Client: The target is a DUF177 domain-containing protein from Campylobacterota, possibly a single domain of it. Where does my antibody Fv sit?

Consultant: On a surface of beta strands and adjoining loops. All structures and outcomes here are computational predictions, not experimental measurements.

Client: Here is the target: MKIVFDKIGSTAKPFELEVRGIQMAGILQKSGYHRVLLDANVYGQLELDCDRCGVTYTSPADYALKLTLSDMFSEDKDDLDIIEFLDGVIDLTYILESEINALKESYHYCSKCDDSDEDFEIEY

And the starting antibody: VH: EVTLKESGPALVKPTQTLTLTCTFSGFSLSASVGAVGWIRQPPGKALEWLANIYSSDFKRYNPSLKNRLTISKDTSKNQVVLTMTNMDPVDTATYYCARIYFMAFAVWGQGTMVTVSS VL: DIQMTQSPSSLSASVGDRVTITCLASEDIRGMLAWYQQKPGKAPKLLIYAADKLQSGVPSRFSGSGSGTDYTLTISSLQPEDFATYYCQQGYIKSVTFGGGTKVEIK

Co-folded model of the target and the binder:
């Protein structure tokens, strides 16, 4: 799902999409000079492989995502959530795929292996 | 036109399991973004959310009722089913199903009254 | 779990009055708020979604505003058909909660 950056005005534009069983639903809204706010929920069932025993299992994801999008290079070093789309086209599918990949790259343990000697945090 | 209709028993005895079916038309839960939720309202009281099911088979439950609720779908029949165990007279309410759009309940069924008594 | 505190619980107003109903969330719900109208014996009807988006077919005298934890439904000029109970609802993450309702009655 791609949306032209310049088509996003001060009125919030709702969107919904799904990639691999994960949904992202939220708004796009102009938030400043060459800036668009993405404010959304990411939710669904994530298929994971246990890092201890290798079984495939599902874990729910249900969390908030807030990003600033820009169609130009940003020099603001204090805003780590800026994503640049220099061709002026916001790619929402790319954003959601990046979130899914980040969720899968952490160590994950199934419920049986979660009784191990070490606790870990699962992002929801 | 999107429509939803609730069906199930009007009378349930305490401790029994309630099964409600939502039959809908004008949208699908098979392969696209879509969701259906269940909400109840005791006579003269506020609305209370019960559960949501999404086209992805993701589910959300009211945490105070989570151990009593199961939601499922049959996409081929355009149906969503809610099961609630261990019914009690305080569960007497009108039960609604509704289509979800952007985290809101955009289209509601007419509701079905369920009375729980001996 | 996110609590929704709706106020007032009831109000009396005349046709033509400006009516304001408030919802407070116990935590930031990022504009994921809806408003419903319910008449006796009928299902609720969606008025406003995403805090300020008017649902199709809803008269323009209804408006929503707010952000963070504080949200408002306004009826700019109350009509006879607007005497009803109004509910707010959040659907931000993990759960859905409704406000306790505001009954709008004829004065």
């Amino acid at each position: 799902m791609k949306i032209v950056f310049d088509k996003i005005g001060s009125t919030a534009k709702p969107f919904e999409l799904e990639v691999r069983g994960i949904q992202m639903a939220g708004i796009l809204q102009k938030s400043g000079y060459h800036r668009v706010l993405l404010d959304a929920n990411v939710y669904g069932q994530l298929e994971l492989d246990c890092d201890r025993c290798g079984v495939t299992y599902t874990s729910p994801a249900d969390y908030a995502l807030k990003l600033t999008l820009s169609d130009m290079f940003s020099e603001d070093k204090d805003d780590l959530d800026i994503i640049e789309f220099l061709d002026g086209v916001i790619d929402l599918t790319y954003i959601l795929e990046s979130e899914i990949n980040a969720l899968k790259e952490s160590y994950h343990y199934c419920s049986k292996c979660d009784d191990s000697d070490e606790d870990f945090e699962i992002e929801y | 036109e999107v429509t939803l209709k609730e069906s199930g028993p009007a009378l349930v005895k305490p401790t029994q399991t309630l099964t409600l079916t939502c039959t809908f038309s004008g949208f699908s839960l098979s392969a696209s973004v879509g969701a259906v939720g269940w909400i109840r309202q005791p006579p003269g009281k506020a609305l209370e959310w019960l559960a949501n099911i999404y086209s992805s088979d993701f589910k959300r439950y009211n945490p105070s009722l989570k151990n009593r609720l199961t939601i499922s779908k049959d996409t081929s029949k355009n149906q969503v089913v809610l099961t609630m165990t261990n019914m009690d007279p305080v569960d007497t309410a009108t039960y609604y199903c509704a289509r979800i759009y952007f985290m809101a309940f955009a289209v509601w069924g007419q509701g079905t009254m369920v009375t729980v008594s001996s | 779990d996110i609590q929704m505190t709706q106020s007032p619980s009831s109000l009396s107003a005349s046709v033509g009055d400006r009516v304001t109903i408030t919802c407070l969330a116990s935590e930031d719900i990022r504009g994921m708020l809806a408003w419903y109208q319910q008449k006796p014996g009928k299902a609720p009807k969606l008025l406003i979604y995403a805090a300020d988006k008017l649902q199709s077919g809803v008269p323009s005298r209804f408006s929503g505003s707010g952000s963070g934890t504080d949200y408002t439904l306004t009826i700019s000029s109350l009509q006879p058909e607007d005497f009803a109970t109004y509910y707010c609802q959040q659907g931000y993450i993990k759960s859905v909660t409704f406000g306790g309702g505001t009954k709008v009655e004829i004065k």

Numbering runs sequentially along each chain, not by an antibody scheme. Heavy-chain S56 rests against target G21. What does S56M do?

Consultant: The calculation disfavors it relative to the start. The mutant has no reliable pose, so it is only an inference that methionine is too long for this spot.

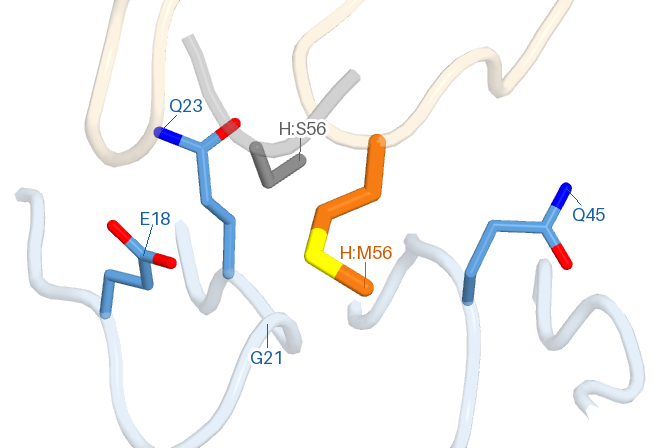
Heavy-chain S56M near target G21 and Q23, with the old side chain gray, the new one orange and target residues blue. The close-ups each come from a single predicted structure, whose polar contacts are dashed; some don't hold up in repeat predictions, and the text doesn't count them.

Client: Heavy-chain F58 lies across target Y43, G44, Q45 and D62. How about F58L?

Consultant: That replacement is strongly disfavored, and its contacts are uncertain. Leucine is still hydrophobic, but probably cannot cover this patch as a flat ring does.

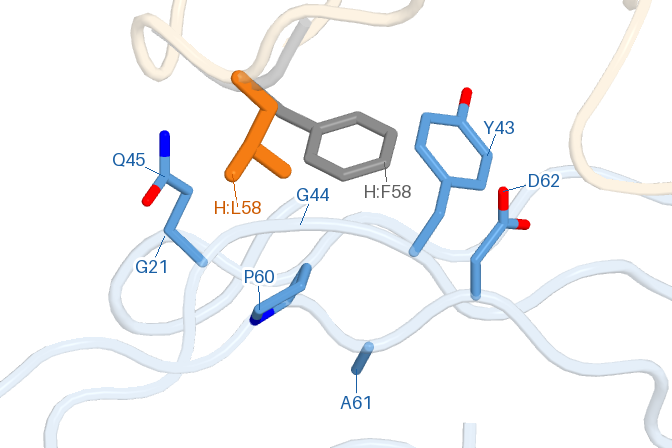
Heavy-chain F58L, laid onto the earlier design's pose, near target Y43, G44, Q45 and D62.

Client: Heavy-chain V33 touches target E16 and L17. What happens with V33Y?

Consultant: The calculation strongly disfavors it, so the start remains the best design so far. The mutant cannot be placed with confidence; tyrosine may be too bulky so close to the target strand.

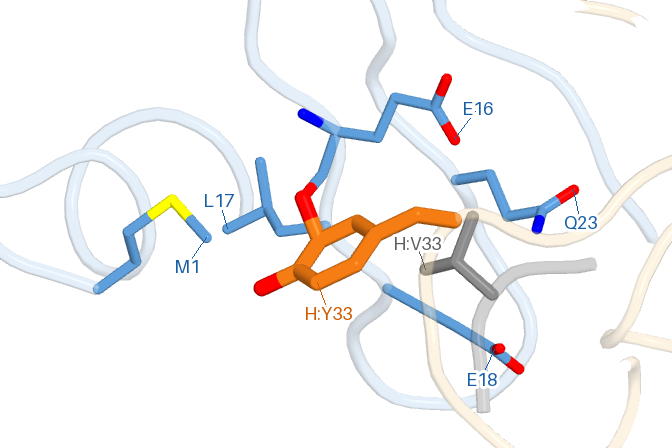
Heavy-chain V33Y beside target E16, L17 and E18.

Client: Heavy-chain Y101, in CDR-H3, only grazes target E16. And Y101R?

Consultant: This mutant is strongly favored and becomes the best design so far. Arginine lies against E16 and forms a salt bridge with it. The likely gain is that a marginal contact becomes a pairing of opposite charges.

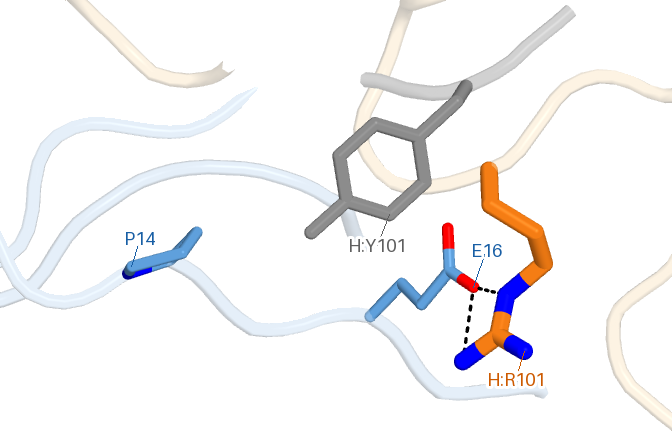
Heavy-chain Y101R with target P14 and E16.

Client: On that background, light-chain D52 makes slight contact with target T11. What about D52S?

Consultant: The calculation favors it, and it is carried forward with Y101R. Serine also just brushes T11, while light-chain I93 gains contact with target N41. The local contacts don't explain the result, though shedding an unpaired charge near the interface may help.

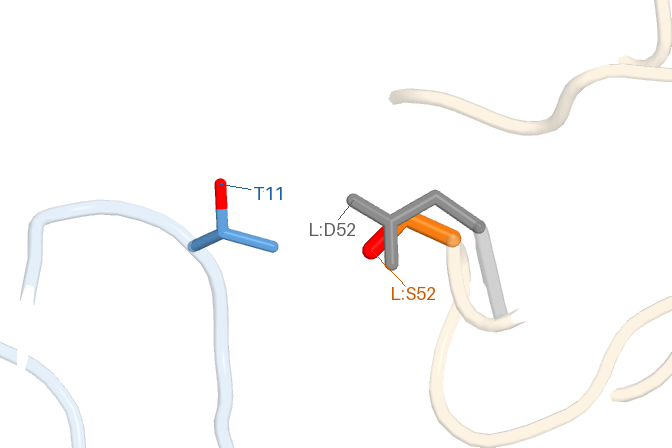
Light-chain D52S beside target T11.

Client: Heavy-chain S32 scarcely reaches target E18. How does S32P fare?

Consultant: It comes out about level with the best design so far and is not kept. Proline touches E18 just as lightly, and the loop seems to tolerate its rigid backbone.

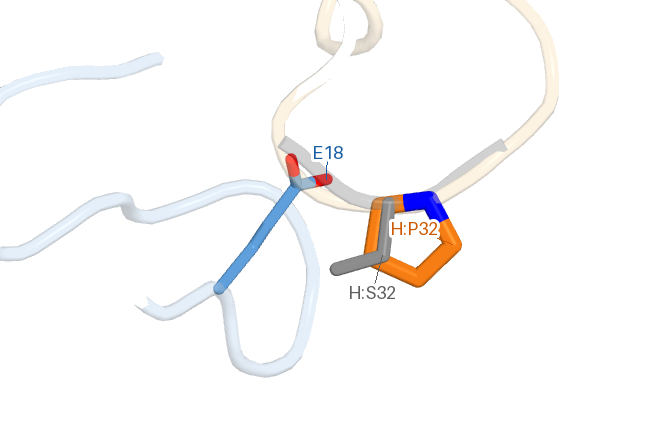
Heavy-chain S32P beside target E18.

Client: Heavy-chain F58 now covers target Y43, G44 and D62. What does F58T give?

Consultant: A disfavored mutant. Threonine keeps the Y43 contact and hydrogen-bonds to the G44 backbone, but no longer reaches D62, and contacts around target E18 and Q23 rearrange. The new bond apparently does not repay the loss of the ring's broad surface.

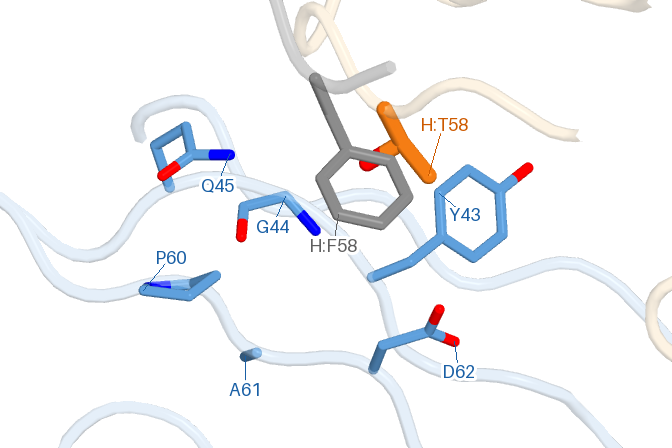
Heavy-chain F58T with target Y43, G44 and D62.

Client: Back at heavy-chain S32, with its faint touch on target E18, what about S32Y?

Consultant: The calculation disfavors it. Tyrosine hardly engages E18, heavy-chain V33 loses a backbone hydrogen bond to that residue, and light-chain I93 leaves target N41. The ring may unsettle the fit while adding nothing of its own.

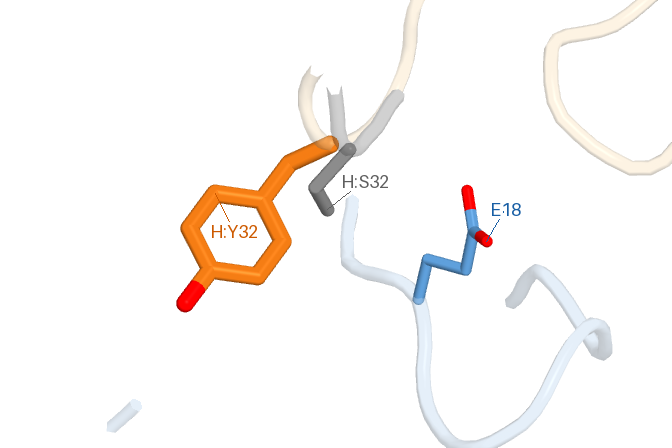
Heavy-chain S32Y beside target E18.

Client: And F58Y, where the heavy-chain phenylalanine meets target Y43, G44 and D62?

Consultant: It is neither favored nor disfavored, so phenylalanine stays. Tyrosine holds those contacts, adds target Q45 and P60, and hydrogen-bonds to D62. Set beside leucine and threonine, this suggests that the aromatic ring is what matters, and that extra contacts need not improve a design.

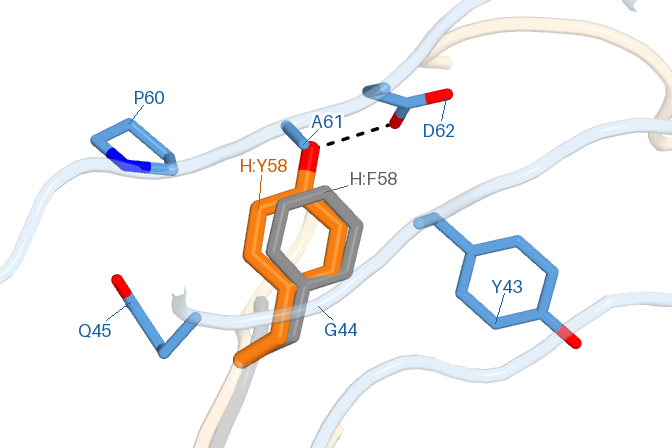
Heavy-chain F58Y with target Y43, G44, Q45, P60 and D62.

Client: Heavy-chain R60 leans on target Y43 and forms a salt bridge with target D62. What follows from R60S?

Consultant: The replacement is disfavored. Serine makes no lasting contact with the target, and other contacts shift, with heavy-chain M103 leaving target A25. Losing arginine's reach and charge is the likely cost.

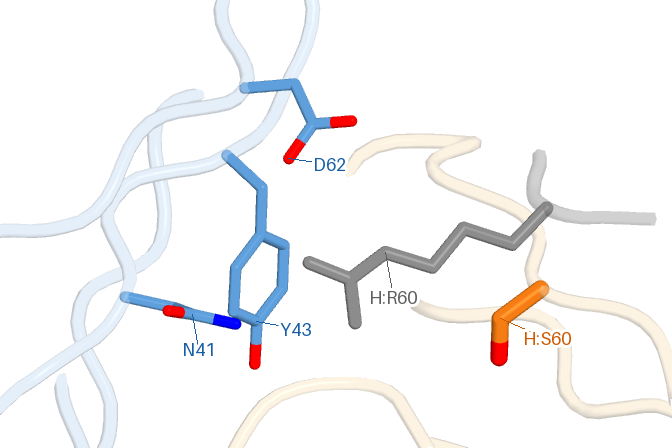
Heavy-chain R60S with target N41, Y43 and D62.

Client: Heavy-chain F102 sits against target P14, F15 and E16, with a backbone hydrogen bond to E16. How about F102Y?

Consultant: The calculation sees little difference, and phenylalanine is retained. Tyrosine makes the same contacts, so its hydroxyl appears to be accommodated without contributing.

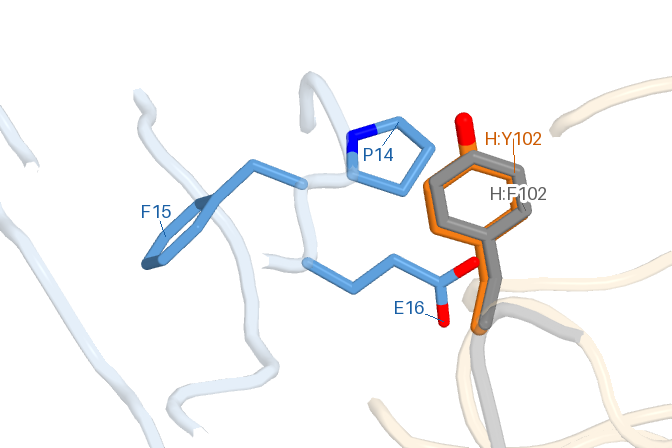
Heavy-chain F102Y with target P14, F15 and E16.

Client: Light-chain A50 also touches target P14. What does A50F do?

Consultant: It roughly ties with the best design so far and is set aside. The ring keeps P14 and extends to target G26 and I27, but other contacts are traded, including the loss of light-chain M32 on target D39. Gains and losses may cancel.

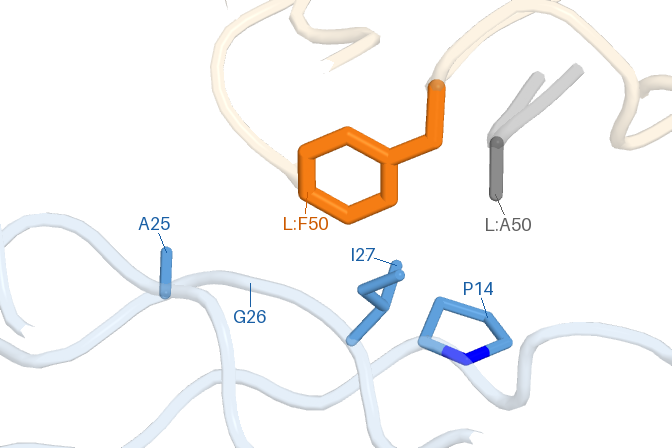
Light-chain A50F with target P14, G26 and I27.

Client: Light-chain K53 lies against target P14 too. And K53Q?

Consultant: The outcome is essentially unchanged, so the replacement is not adopted. Glutamine stays on P14 and adds a hydrogen bond to the backbone of target A12. Such a bond may be worth little more than the bonds to water it displaces.

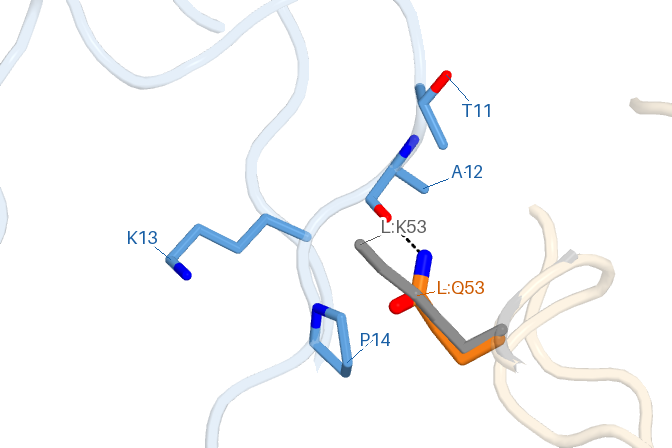
Light-chain K53Q with target A12 and P14.

Client: Heavy-chain R101 has its packing and salt bridge with target E16. What happens with R101F?

Consultant: The calculation strongly disfavors this mutant. Phenylalanine finds no stable partner, and neighboring heavy-chain F102 stops packing against E16. Since tyrosine also does much worse than arginine here, the position seems to need positive charge more than bulk.

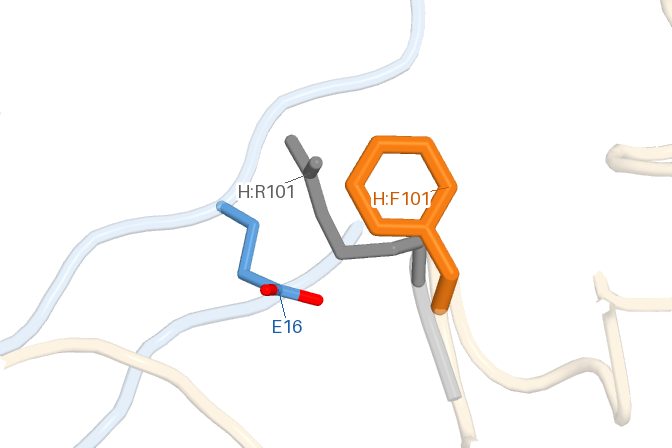
Heavy-chain R101F beside target E16.

Client: What about K53T, at the light-chain lysine that rests on target P14?

Consultant: That one is favored and becomes the best design so far. Threonine keeps the P14 contact, while heavy-chain V33 loses its backbone hydrogen bond to target E18, so the contacts don't account for the gain. Glutamine also removes the charge, without benefit, so perhaps threonine's short, branched shape suits the proline better.

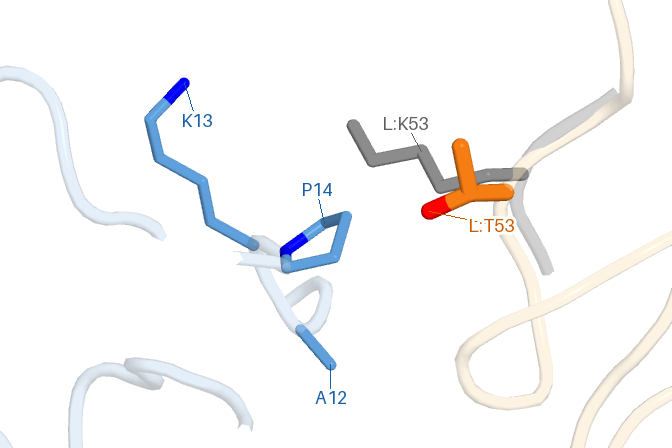
Light-chain K53T with target A12, K13 and P14.

Client: In that design, heavy-chain F102 still contacts target P14, F15 and E16. How does F102A fare?

Consultant: It is strongly disfavored. The backbone hydrogen bond to E16 survives, but the side-chain packing disappears, and a new contact between heavy-chain M103 and target G26 does not compensate. With tyrosine tolerated here, the ring's coverage of the strand looks like the important feature.

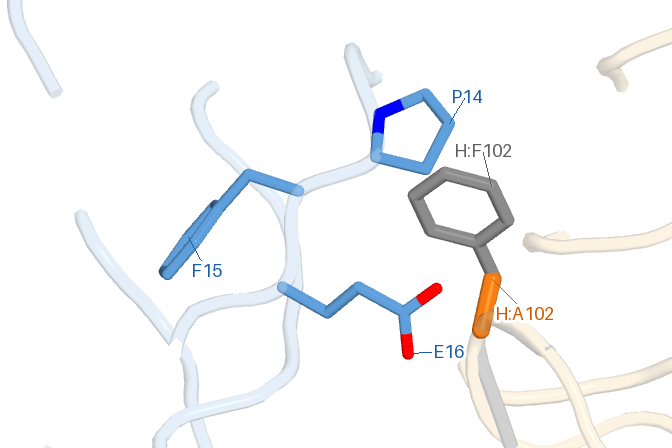
Heavy-chain F102A with target P14, F15 and E16.

Client: Which design is best overall?

Consultant: The one combining heavy-chain Y101R with light-chain D52S and K53T. The calculation strongly favors it over the start, and its interface is predicted with confidence.

Its sequence is: VH: EVTLKESGPALVKPTQTLTLTCTFSGFSLSASVGAVGWIRQPPGKALEWLANIYSSDFKRYNPSLKNRLTISKDTSKNQVVLTMTNMDPVDTATYYCARIRFMAFAVWGQGTMVTVSS VL: DIQMTQSPSSLSASVGDRVTITCLASEDIRGMLAWYQQKPGKAPKLLIYAASTLQSGVPSRFSGSGSGTDYTLTISSLQPEDFATYYCQQGYIKSVTFGGGTKVEIK

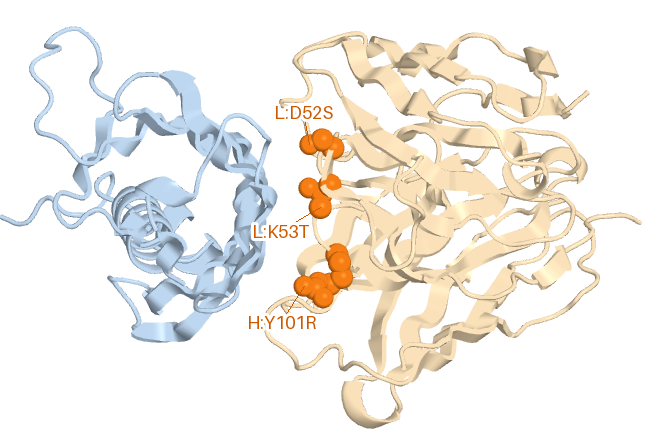
The whole final complex, with the target pale blue, the binder pale orange and side chains that differ from the start as orange spheres.

Client: So what does this target want from a binder?

Consultant: The predictions favor arginines facing its acidic residues and aromatic rings lying on its strands. Heavy-chain R101 pairs with target E16, and heavy-chain R60 with target D62. Light-chain R30 similarly meets target D39, though no mutant tests it. Heavy-chain position 58 covers the target patch around Y43 and G44, and heavy-chain position 102 covers target P14 to E16; phenylalanine or tyrosine serves at either. Near target T11 and P14, small, uncharged polar residues are preferred: serine at light-chain 52 and threonine at light-chain 53.

Client: And what should a designer avoid?

Consultant: The calculation disfavors giving up either heavy-chain arginine or either of those rings. It also disfavors the bulky replacements tried at small heavy-chain residues: tyrosine at 32 or 33, and methionine at 56. An added hydrogen bond or wider contact does not by itself improve predicted binding, so preserve the charge pairs and aromatic packing first.